Biochemist: The target is N-acetylglucosaminyldiphosphoundecaprenol N-acetyl-beta-D-mannosaminyltransferase: MRVQTSDSRQTSAPNSMGSFEWTNVLGVRISAVNLKSATGLIQKAVAEGKKEYVCVRDAHGVVRCQTDPELRSVHNRAFLVTPDGMPLVWALKHAGHSESGRVYGPDLMLSVFEAGRANGLRHFIYGATTKTLEQLQARLLLRFPEALIVGSYAPPFRELSKQEEGDIVDRINRSGADIIWVGLGSPKQELWMARMRERLDASMLIGVGAAFDFHAGLKRQAPRIIQRSGFEWAFRLLCEPRRLWLRYAVVVPTFISLTIVQRLGLRTFPIADEVGGSSASRQRM

The starting design is a 65-residue minibinder: SKEEILKLIKSILLFFYKAAKRIYENLKDYYDKYSDDDDEEEEEWFDEFEEELKFYAKIIAKTFN

The two are predicted to dock like this:
């Protein structure tokens, strides 16, 4: 078609949006998928040798993109932005994508590990701490004895030098990984995946944040119950729930209000115009 | 009308923003008044909440300006 032809001066990348549907939620392309279809799309892309990345995203992350054009561009260039929360699932269903369902990072990781066994998919695990990675790998291999975990790396709690980064790129590429699981936390992991995409040979980079701690069985320590020491621990427990409530008091009204503004056509939330693309279907190189 | 609806939504968002900001200021004043040596976790909480307030203000400005 004309769009393909007029943009041929750039090397055409595989059309990451051409084989599945999405909905514009506040300027972010949210993929119209469920766990099964997301897993299938990832497997197909790996089999086809595509080089892409996947974001798992909730309403908070979508709202964050409103004031961060770089982060929004990163999400809109992703192969998939999976709906990690019911507000995004409802937005997809309202737009006519009735088979959409929540795609939660921990579930996606297990689903891809399970489905990839038949094809010998090679997994590399990047992020977290050394302790988390050791327990994660042990539990994954207990659950999936045939899984091929070809390497892991826990980056230091600082920025890597250019040489250190080059060394880890070489290490990951020599491992032969098909899929790199990235557990650096949002938004750091999404920015990392976009920045590193061209340097890494693996077909899929998948940012799953908290999945590593969840599957390792090393959730944040439940507040230490120092019931023997009295009131200080109880105060700290209340601070954690209080922190969550105050965050929801800001984010939830914002997301609801903005989606109403979008649905009523009171403001537009364009996908492509702010990130150098003239259309939503244009692939970024 | 379209402009009247936007004004209403903006007013609702500003109400929540102002309420959240007032809660922050009251808690901060109480913490500064009655805290002997700072709990790092409480200081982190105030910093995180202040960042959320700044983020919320940016969203209102972008959407309604």
């Amino acid at each position: 078609m004309r769009v393909q032809t007029s943009d041929s001066r750039q090397t055409s990348a595989p059309n990451s949006m051409g084989s599945f549907e999405w909905t514009n939620v506040l300027g972010v392309r949210i993929s119209a998928v469920n766990l099964k279809s997301a897993t299938g799309l990832i497997q197909k892309a790996v089999a086809e040798g595509k080089k892409e990345y996947v974001c798992v995203r909730d309403a908070h992350g979508v709202v964050r993109c409103q004031t961060d054009p770089e982060l929004r561009s990163v999400h809109n260039r992703a192969f998939l932005v999976t709906p990690d929360g019911m507000p995004l699932v409802w937005a997809l269903k309202h737009a006519g994508h009735s088979e959409s369902g929540r795609v939660y990072g921990p579930d996606l990781m297990l689903s891809v590990f399970e489905a990839g066994r038949a094809n010998g998919l090679r997994h590399f695990i990047y992020g977290a701490t050394t302790k988390t990675l050791e327990q994660l790998q042990a539990r994954l291999l207990l659950r999936f004895p045939e899984a091929l975990i070809v390497g892991s790396y826990a980056p230091p709690f600082r920025e890597l030098s250019k040489q250190e980064e080059g060394d880890i790129v070489d290490r990951i590429n020599r491992s032969g990984a098909d899929i790199i699981w990235v557990g650096l936390g949002s938004p750091k992991q999404e920015l990392w995946m976009a920045r590193m995409r061209e340097r890494l040979d693996a077909s899929m980079l998948i940012g799953v944040g908290a999945a590593f701690d969840f599957h390792a069985g090393l959730k944040r320590q439940a507040p230490r119950i120092i019931q023997r020491s009295g009131f200080e621990w109880a105060f700290r427990l209340l601070c954690e729930p209080r922190r969550l409530w105050l965050r929801y008091a800001v984010v939830v009204p914002t997301f609801i209000s903005l989606t109403i503004v979008q649905r009523l056509g009171l403001r537009t939330f364009p996908i492509a115009d702010e990130v150098g693309g003239s259309s939503a279907s244009r692939q970024r190189m | 009308s379209k402009e009247e609806i936007l004004k209403l939504i903006k007013s609702i968002l500003l109400f929540f923003y102002k309420a959240a900001k007032r809660i922050y200021e009251n808690l901060k004043d109480y913490y500064d008044k009655y805290s002997d040596d700072d709990d790092e976790e409480e200081e982190e909480w105030f910093d995180e909440f202040e960042e959320e307030l700044k983020f919320y203000a940016k969203i209102i400005a972008k959407t309604f300006n």

How does it sit?

Structural biologist: Its first helix lays Leu6, Ile9, Leu13 and Phe16 along the target from Pro253 to Leu266. Its second forms salt bridges with target Arg236, Arg243 and Arg247 and reaches the target helix around Val63. All structures and binding changes here are computed, not measured.

Biochemist: Is the mutant with leucine 6 to threonine and phenylalanine 64 to arginine a stronger or weaker binder than the start?

Structural biologist: Far weaker, in the prediction. Leu6 originally rests on target Val261 and Leu266, while Phe64 grazes target Arg267. The mutant cannot be placed reliably, so lost hydrophobic packing is only a guess.

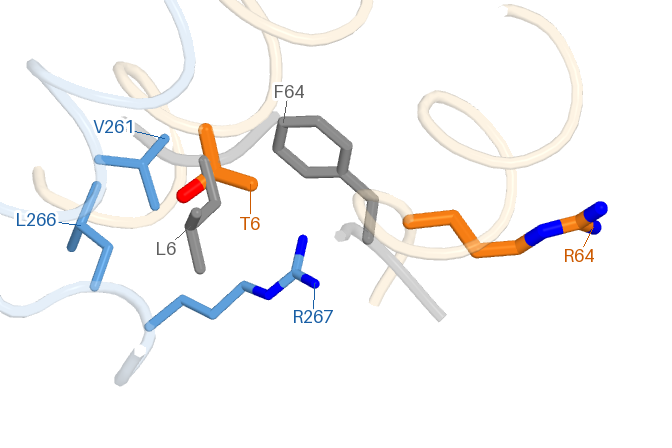
Leucine 6 to threonine and phenylalanine 64 to arginine near target Val261, Leu266 and Arg267, with old side chains gray, new ones orange and target residues blue. These views use one predicted model apiece and draw its polar contacts as dashes; only those that persist from model to model count as bonds in the text.

Biochemist: What happens to binding with tyrosine 30 to threonine and tyrosine 56 to histidine?

Structural biologist: It is predicted to improve, and both substitutions are kept. His56 retains tyrosine's contacts with target Val250 and Thr254, adds target Val63 and Val251, and hydrogen-bonds to Thr254. The smaller polar ring may fit better there, though position 30, without steady contact either way, could also contribute.

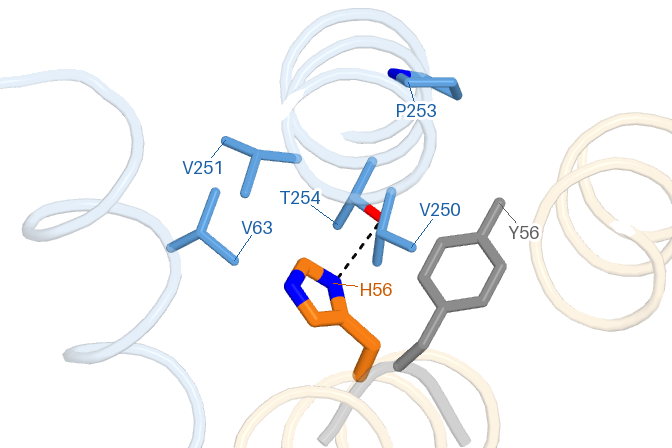
Tyrosine 56 to histidine among target Val63, Val250, Val251 and Thr254.

Biochemist: If the binder carried leucine 27 to methionine and tyrosine 34 to asparagine, would binding get stronger?

Structural biologist: Yes, it is expected to, and both carry forward. Met27 keeps leucine's contact with target Arg242 and also reaches target Leu246, plausibly because it is longer and more flexible. Position 34, further along the first helix, has no stable partner before or after.

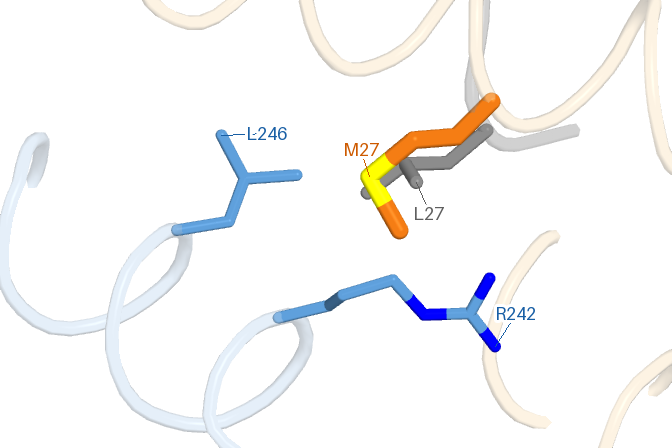
Leucine 27 to methionine beside target Arg242 and Leu246.

Biochemist: Is the mutant with methionine 27 to glutamine and phenylalanine 55 to glutamate stronger or weaker than the best design so far?

Structural biologist: Neither: it is predicted to be about on par, and is set aside. Gln27 only brushes methionine's partners. Glu55 loses target Val63 but hydrogen-bonds to target Thr67, and binder Glu48 regains a salt bridge with target Arg243. Polar gains may offset lost packing.

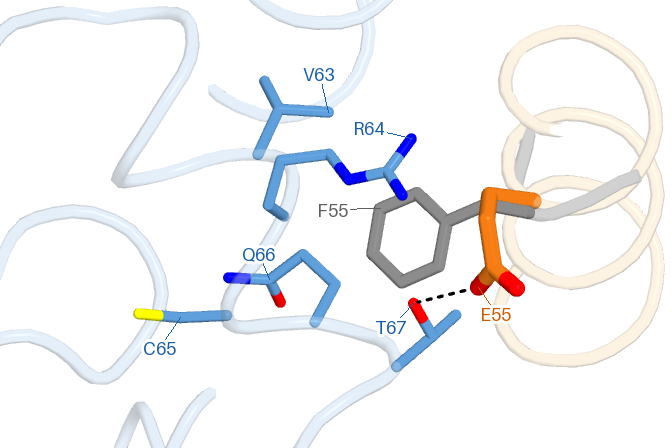
Phenylalanine 55 to glutamate near target Val63, Arg64 and Thr67.

Biochemist: What happens with leucine 13 to arginine and phenylalanine 64 to aspartate?

Structural biologist: Predicted binding deteriorates sharply. Arg13 hydrogen-bonds to target Ser257 but gives up target Pro253, and Asp64 loses the ring's contact with target Val261. Binder Ile59 and Thr63 also come off target Leu258. Charges probably suit this largely nonpolar face poorly.

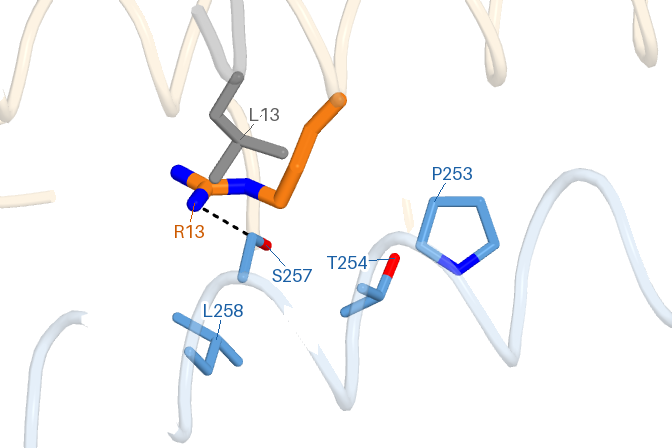
Leucine 13 to arginine near target Pro253, Thr254 and Ser257.

Biochemist: Would glutamate 52 to leucine with phenylalanine 55 to isoleucine strengthen binding?

Structural biologist: Yes, according to the prediction, and this becomes the best design so far. Position 52 trades a hydrogen bond to target His60 for packing against target His60, Arg247 and Val250. Even an arginine offers a hydrocarbon stem for leucine to lean on. Ile55 keeps only target Arg64 among phenylalanine's partners, so the contacts point to Leu52 without isolating it.

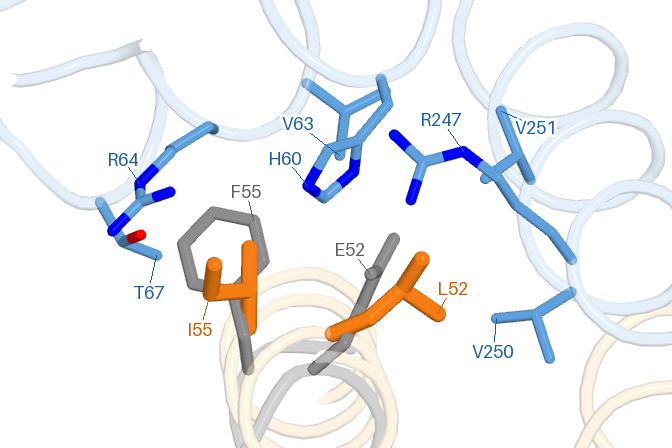
Glutamate 52 to leucine and phenylalanine 55 to isoleucine near target His60, Arg64, Arg247 and Val250.

Biochemist: Is the mutant with leucine 13 to threonine and leucine 52 to glutamate stronger or weaker?

Structural biologist: About level, as modelled, so both leucines stay. Thr13 loses target Pro253 and Thr254 but hydrogen-bonds to target Ser257. Glu52 exchanges packing for a hydrogen bond to target His60 and a salt bridge with target Arg247. In this pairing, polar contacts apparently compensate.

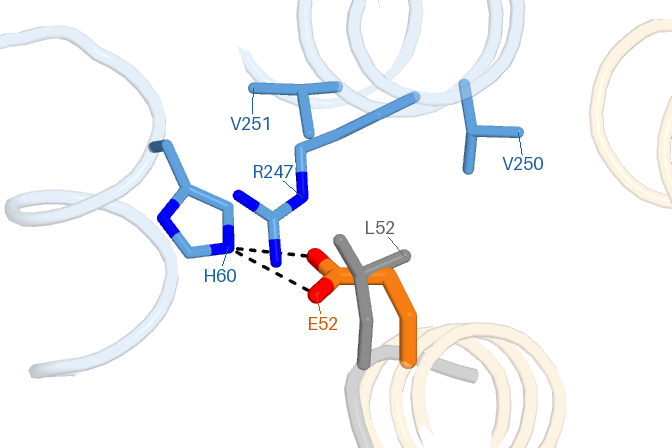
Leucine 52 to glutamate near target His60, Arg247 and Val250.

Biochemist: What happens when the binder carries glutamate 42 to leucine and isoleucine 59 to valine?

Structural biologist: Computed binding improves, and both are retained. Glu42 hardly reaches target Arg243, whereas Leu42 lies against it and target Phe235. Val59 keeps target Gln66 and swaps target Thr67 and Leu258 for Val63. Binder Leu52 also gains target Val251, so the smaller valine may let the second helix settle better.

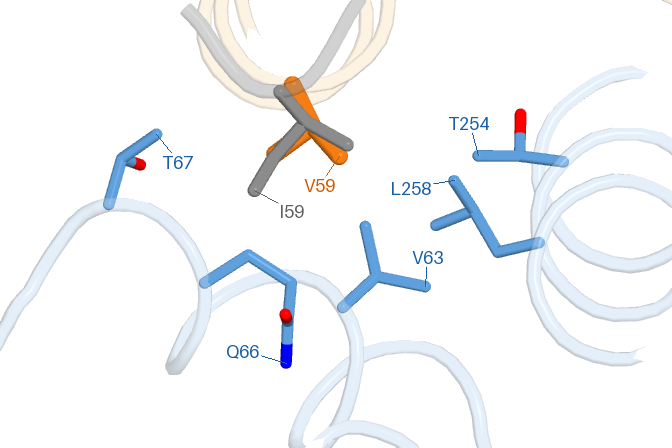
Isoleucine 59 to valine near target Val63, Gln66, Thr67 and Leu258.

Biochemist: With threonine 30 to phenylalanine and leucine 52 to glutamate, would binding get stronger?

Structural biologist: No, it is predicted to weaken instead. Thr30 by now touches target Phe235, a contact Phe30 loses. Glu52 again makes its polar contacts but leaves target Val250 and Val251. Either loss could be responsible.

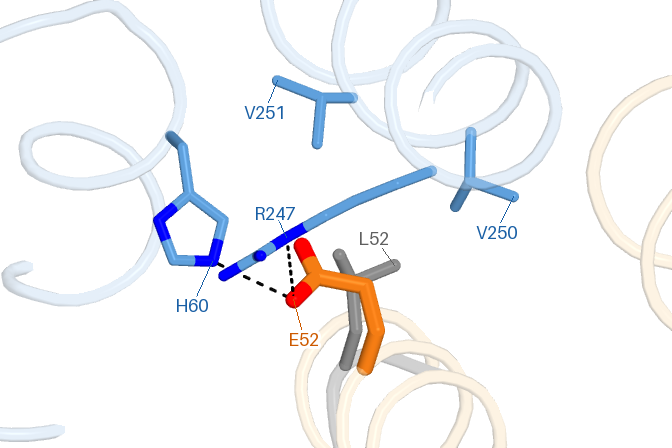
Leucine 52 to glutamate among target His60, Arg247, Val250 and Val251.

Biochemist: Is the mutant with lysine 58 to glycine and phenylalanine 64 to isoleucine stronger or weaker?

Structural biologist: Much weaker, by prediction. Gly58 retains little of lysine's contact with target Thr67, and glycine tends to destabilize helices. Ile64 gains a backbone hydrogen bond to target Arg267 but no longer covers target Val261.

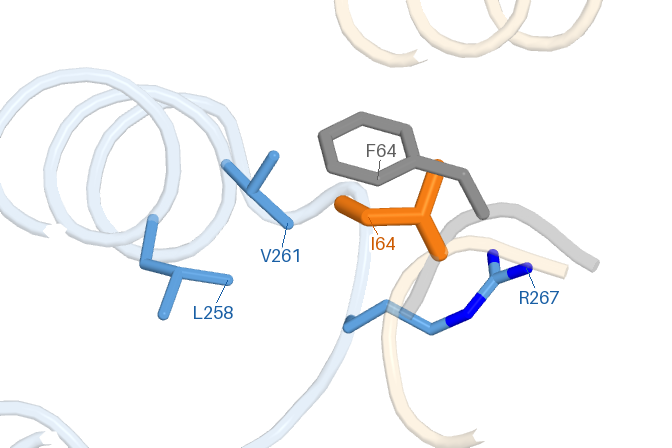
Phenylalanine 64 to isoleucine near target Leu258, Val261 and Arg267.

Biochemist: What do leucine 13 to glutamate and lysine 62 to glutamate do to binding?

Structural biologist: It is expected to deteriorate greatly. Glu13 hydrogen-bonds to target Thr254 and Ser257, which may not repay the cost of partly burying a charge. Glu62 removes a like-charge pairing with target Arg72, but forfeits lysine's hydrogen bond to the backbone of target Gln66.

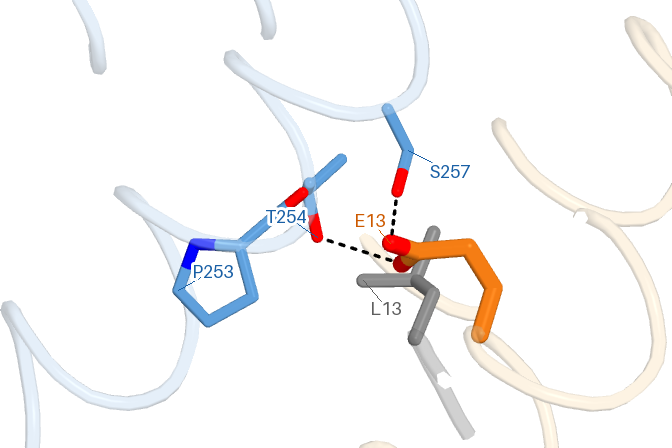
Leucine 13 to glutamate beside target Pro253, Thr254 and Ser257.

Biochemist: Would binding strengthen with leucine 6 to phenylalanine and tyrosine 24 to glutamine?

Structural biologist: No, the prediction is that it weakens. Phe6 keeps target Val261 and Leu266 and adds Arg267, while position 24 skims target Leu246 either way. These contacts do not explain the decline.

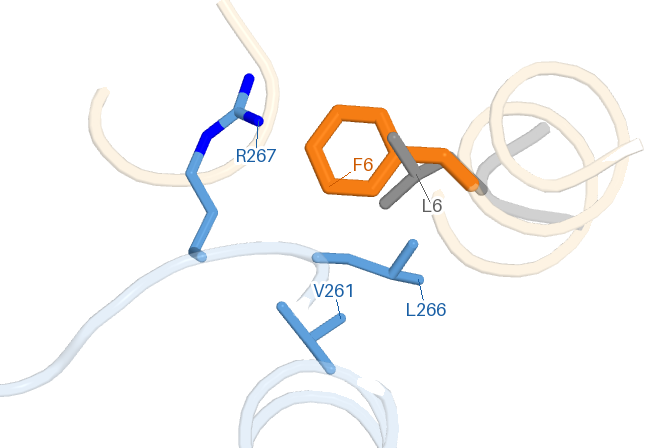
Leucine 6 to phenylalanine near target Val261, Leu266 and Arg267.

Biochemist: Is the mutant with leucine 52 to glutamate and valine 59 to isoleucine stronger or weaker than the best design so far?

Structural biologist: Weaker, as computed. Both substitutions restore starting residues. Glu52 bridges to target Arg247 but loses Val250 and Val251, while Ile59 touches more target residues yet loses Val63. More partners need not mean a better fit.

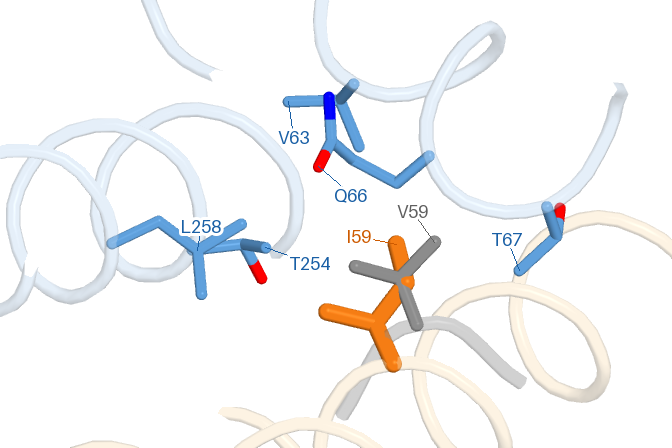
Valine 59 to isoleucine near target Val63, Gln66, Thr254 and Leu258.

Biochemist: What happens with alanine 20 to tyrosine and leucine 52 to histidine?

Structural biologist: Modelled binding falls steeply. Where alanine makes only glancing contact, Tyr20 presses on target Ala249 and Val250 and hydrogen-bonds to the Ala249 backbone. His52 loses target Val250 and Val251. Binder Leu13, Ile23 and Met27 also shed contacts, suggesting that tyrosine's bulk displaces the first helix.

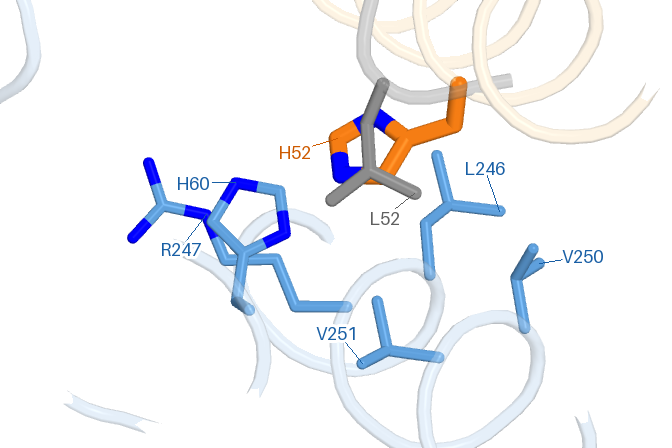
Leucine 52 to histidine near target His60, Arg247, Val250 and Val251.

Biochemist: If the binder carried alanine 20 to leucine and phenylalanine 64 to aspartate, would it bind more strongly?

Structural biologist: No, far more weakly, in the prediction. Leu20 reaches target Val250, but Asp64 loses target Val261, and binder Ile5 and Ile9 lose their packing. Crowding at 20, the missing ring at 64, or both could account for it.

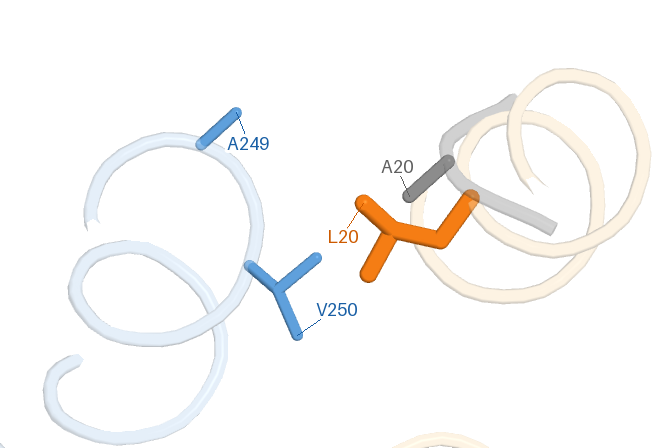
Alanine 20 to leucine near target Ala249 and Val250, with the old binder laid onto the new pose.

Biochemist: Is the mutant with aspartate 38 to histidine and valine 59 to leucine stronger or weaker?

Structural biologist: It is predicted to be much weaker. Position 38, in the binder's loop, has no steady target partner in either form. Leu59 trades target Val63 for Leu258, and binder Leu13 and Ile55 lose target Ser257 and His60, respectively. Leucine may be too bulky here, though the contacts hardly explain so large a drop.

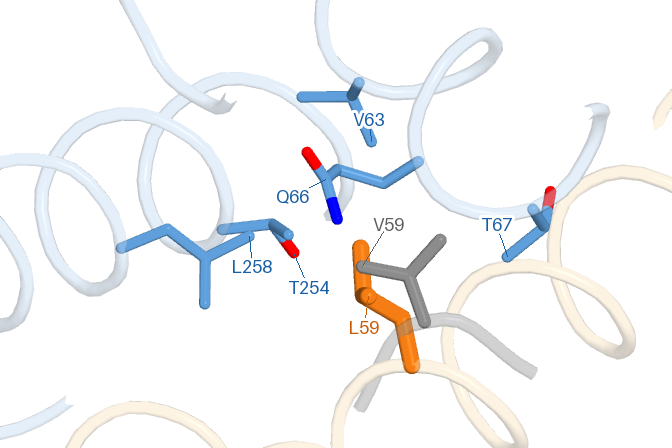
Valine 59 to leucine near target Val63, Gln66 and Leu258.

Biochemist: What happens with aspartate 38 to tyrosine and threonine 63 to glutamate?

Structural biologist: Predicted binding deteriorates. Tyr38 finds no steady partner either. Glu63 keeps threonine's contact with target Leu258 and backbone hydrogen bond to target Arg267, and adds Phe269, but binder Ile9 loses target Val261. A charge among nonpolar residues may be costly, or the loop substitution may matter indirectly.

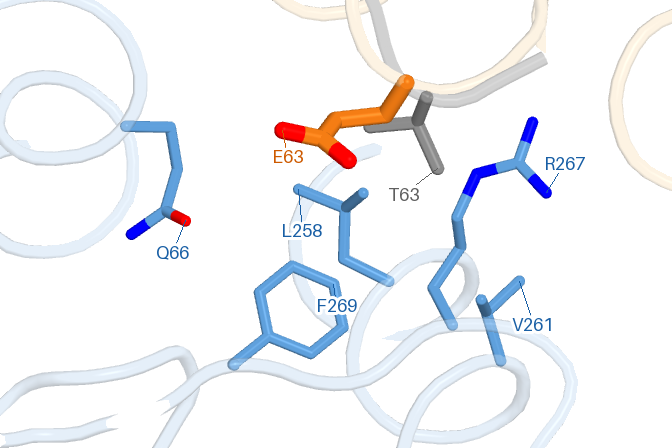
Threonine 63 to glutamate near target Leu258, Val261, Arg267 and Phe269.

Biochemist: Which design is best overall?

Structural biologist: The one carrying Met27, Thr30, Asn34, Leu42, Leu52, Ile55, His56 and Val59. Its interface is confidently modelled, and it is predicted to bind far better than the start: SKEEILKLIKSILLFFYKAAKRIYENMKDTYDKNSDDDDEELEEWFDEFEELLKIHAKVIAKTFN

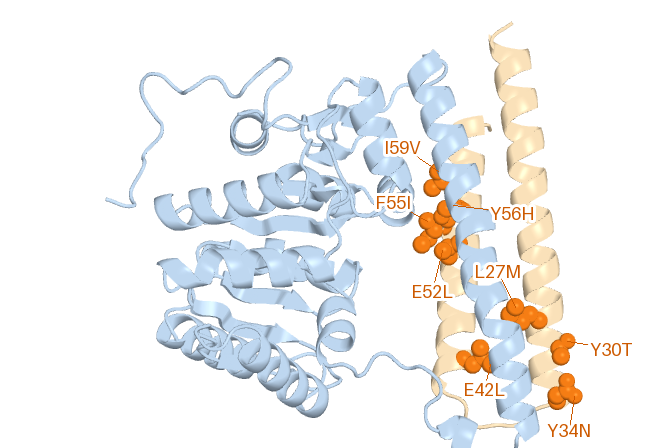
The final complex, with the target pale blue, the binder pale orange and side chains that differ from the start as orange spheres.

Biochemist: So what does this target want from a binder?

Structural biologist: Substitutions come in pairs here, so individual preferences are inferences. On the binder's first helix, the predictions favor nonpolar Leu6, Ile9 and Leu13 along target Pro253 to Leu266, and flexible Met27 reaching target Leu246. On the second, they favor leucine at 42 against target Phe235, leucine at 52 over target Val250 and Val251, histidine at 56 bonding to target Thr254, compact valine at 59 on target Val63, and phenylalanine at 64 on target Val261.

They argue against charges at binder positions 13 and 64, bulk at 20, and enlarging Val59. Glutamate at 52 breaks even at best despite its salt bridge, so new polar contacts look most useful when, like that of His56, they preserve the packing around them.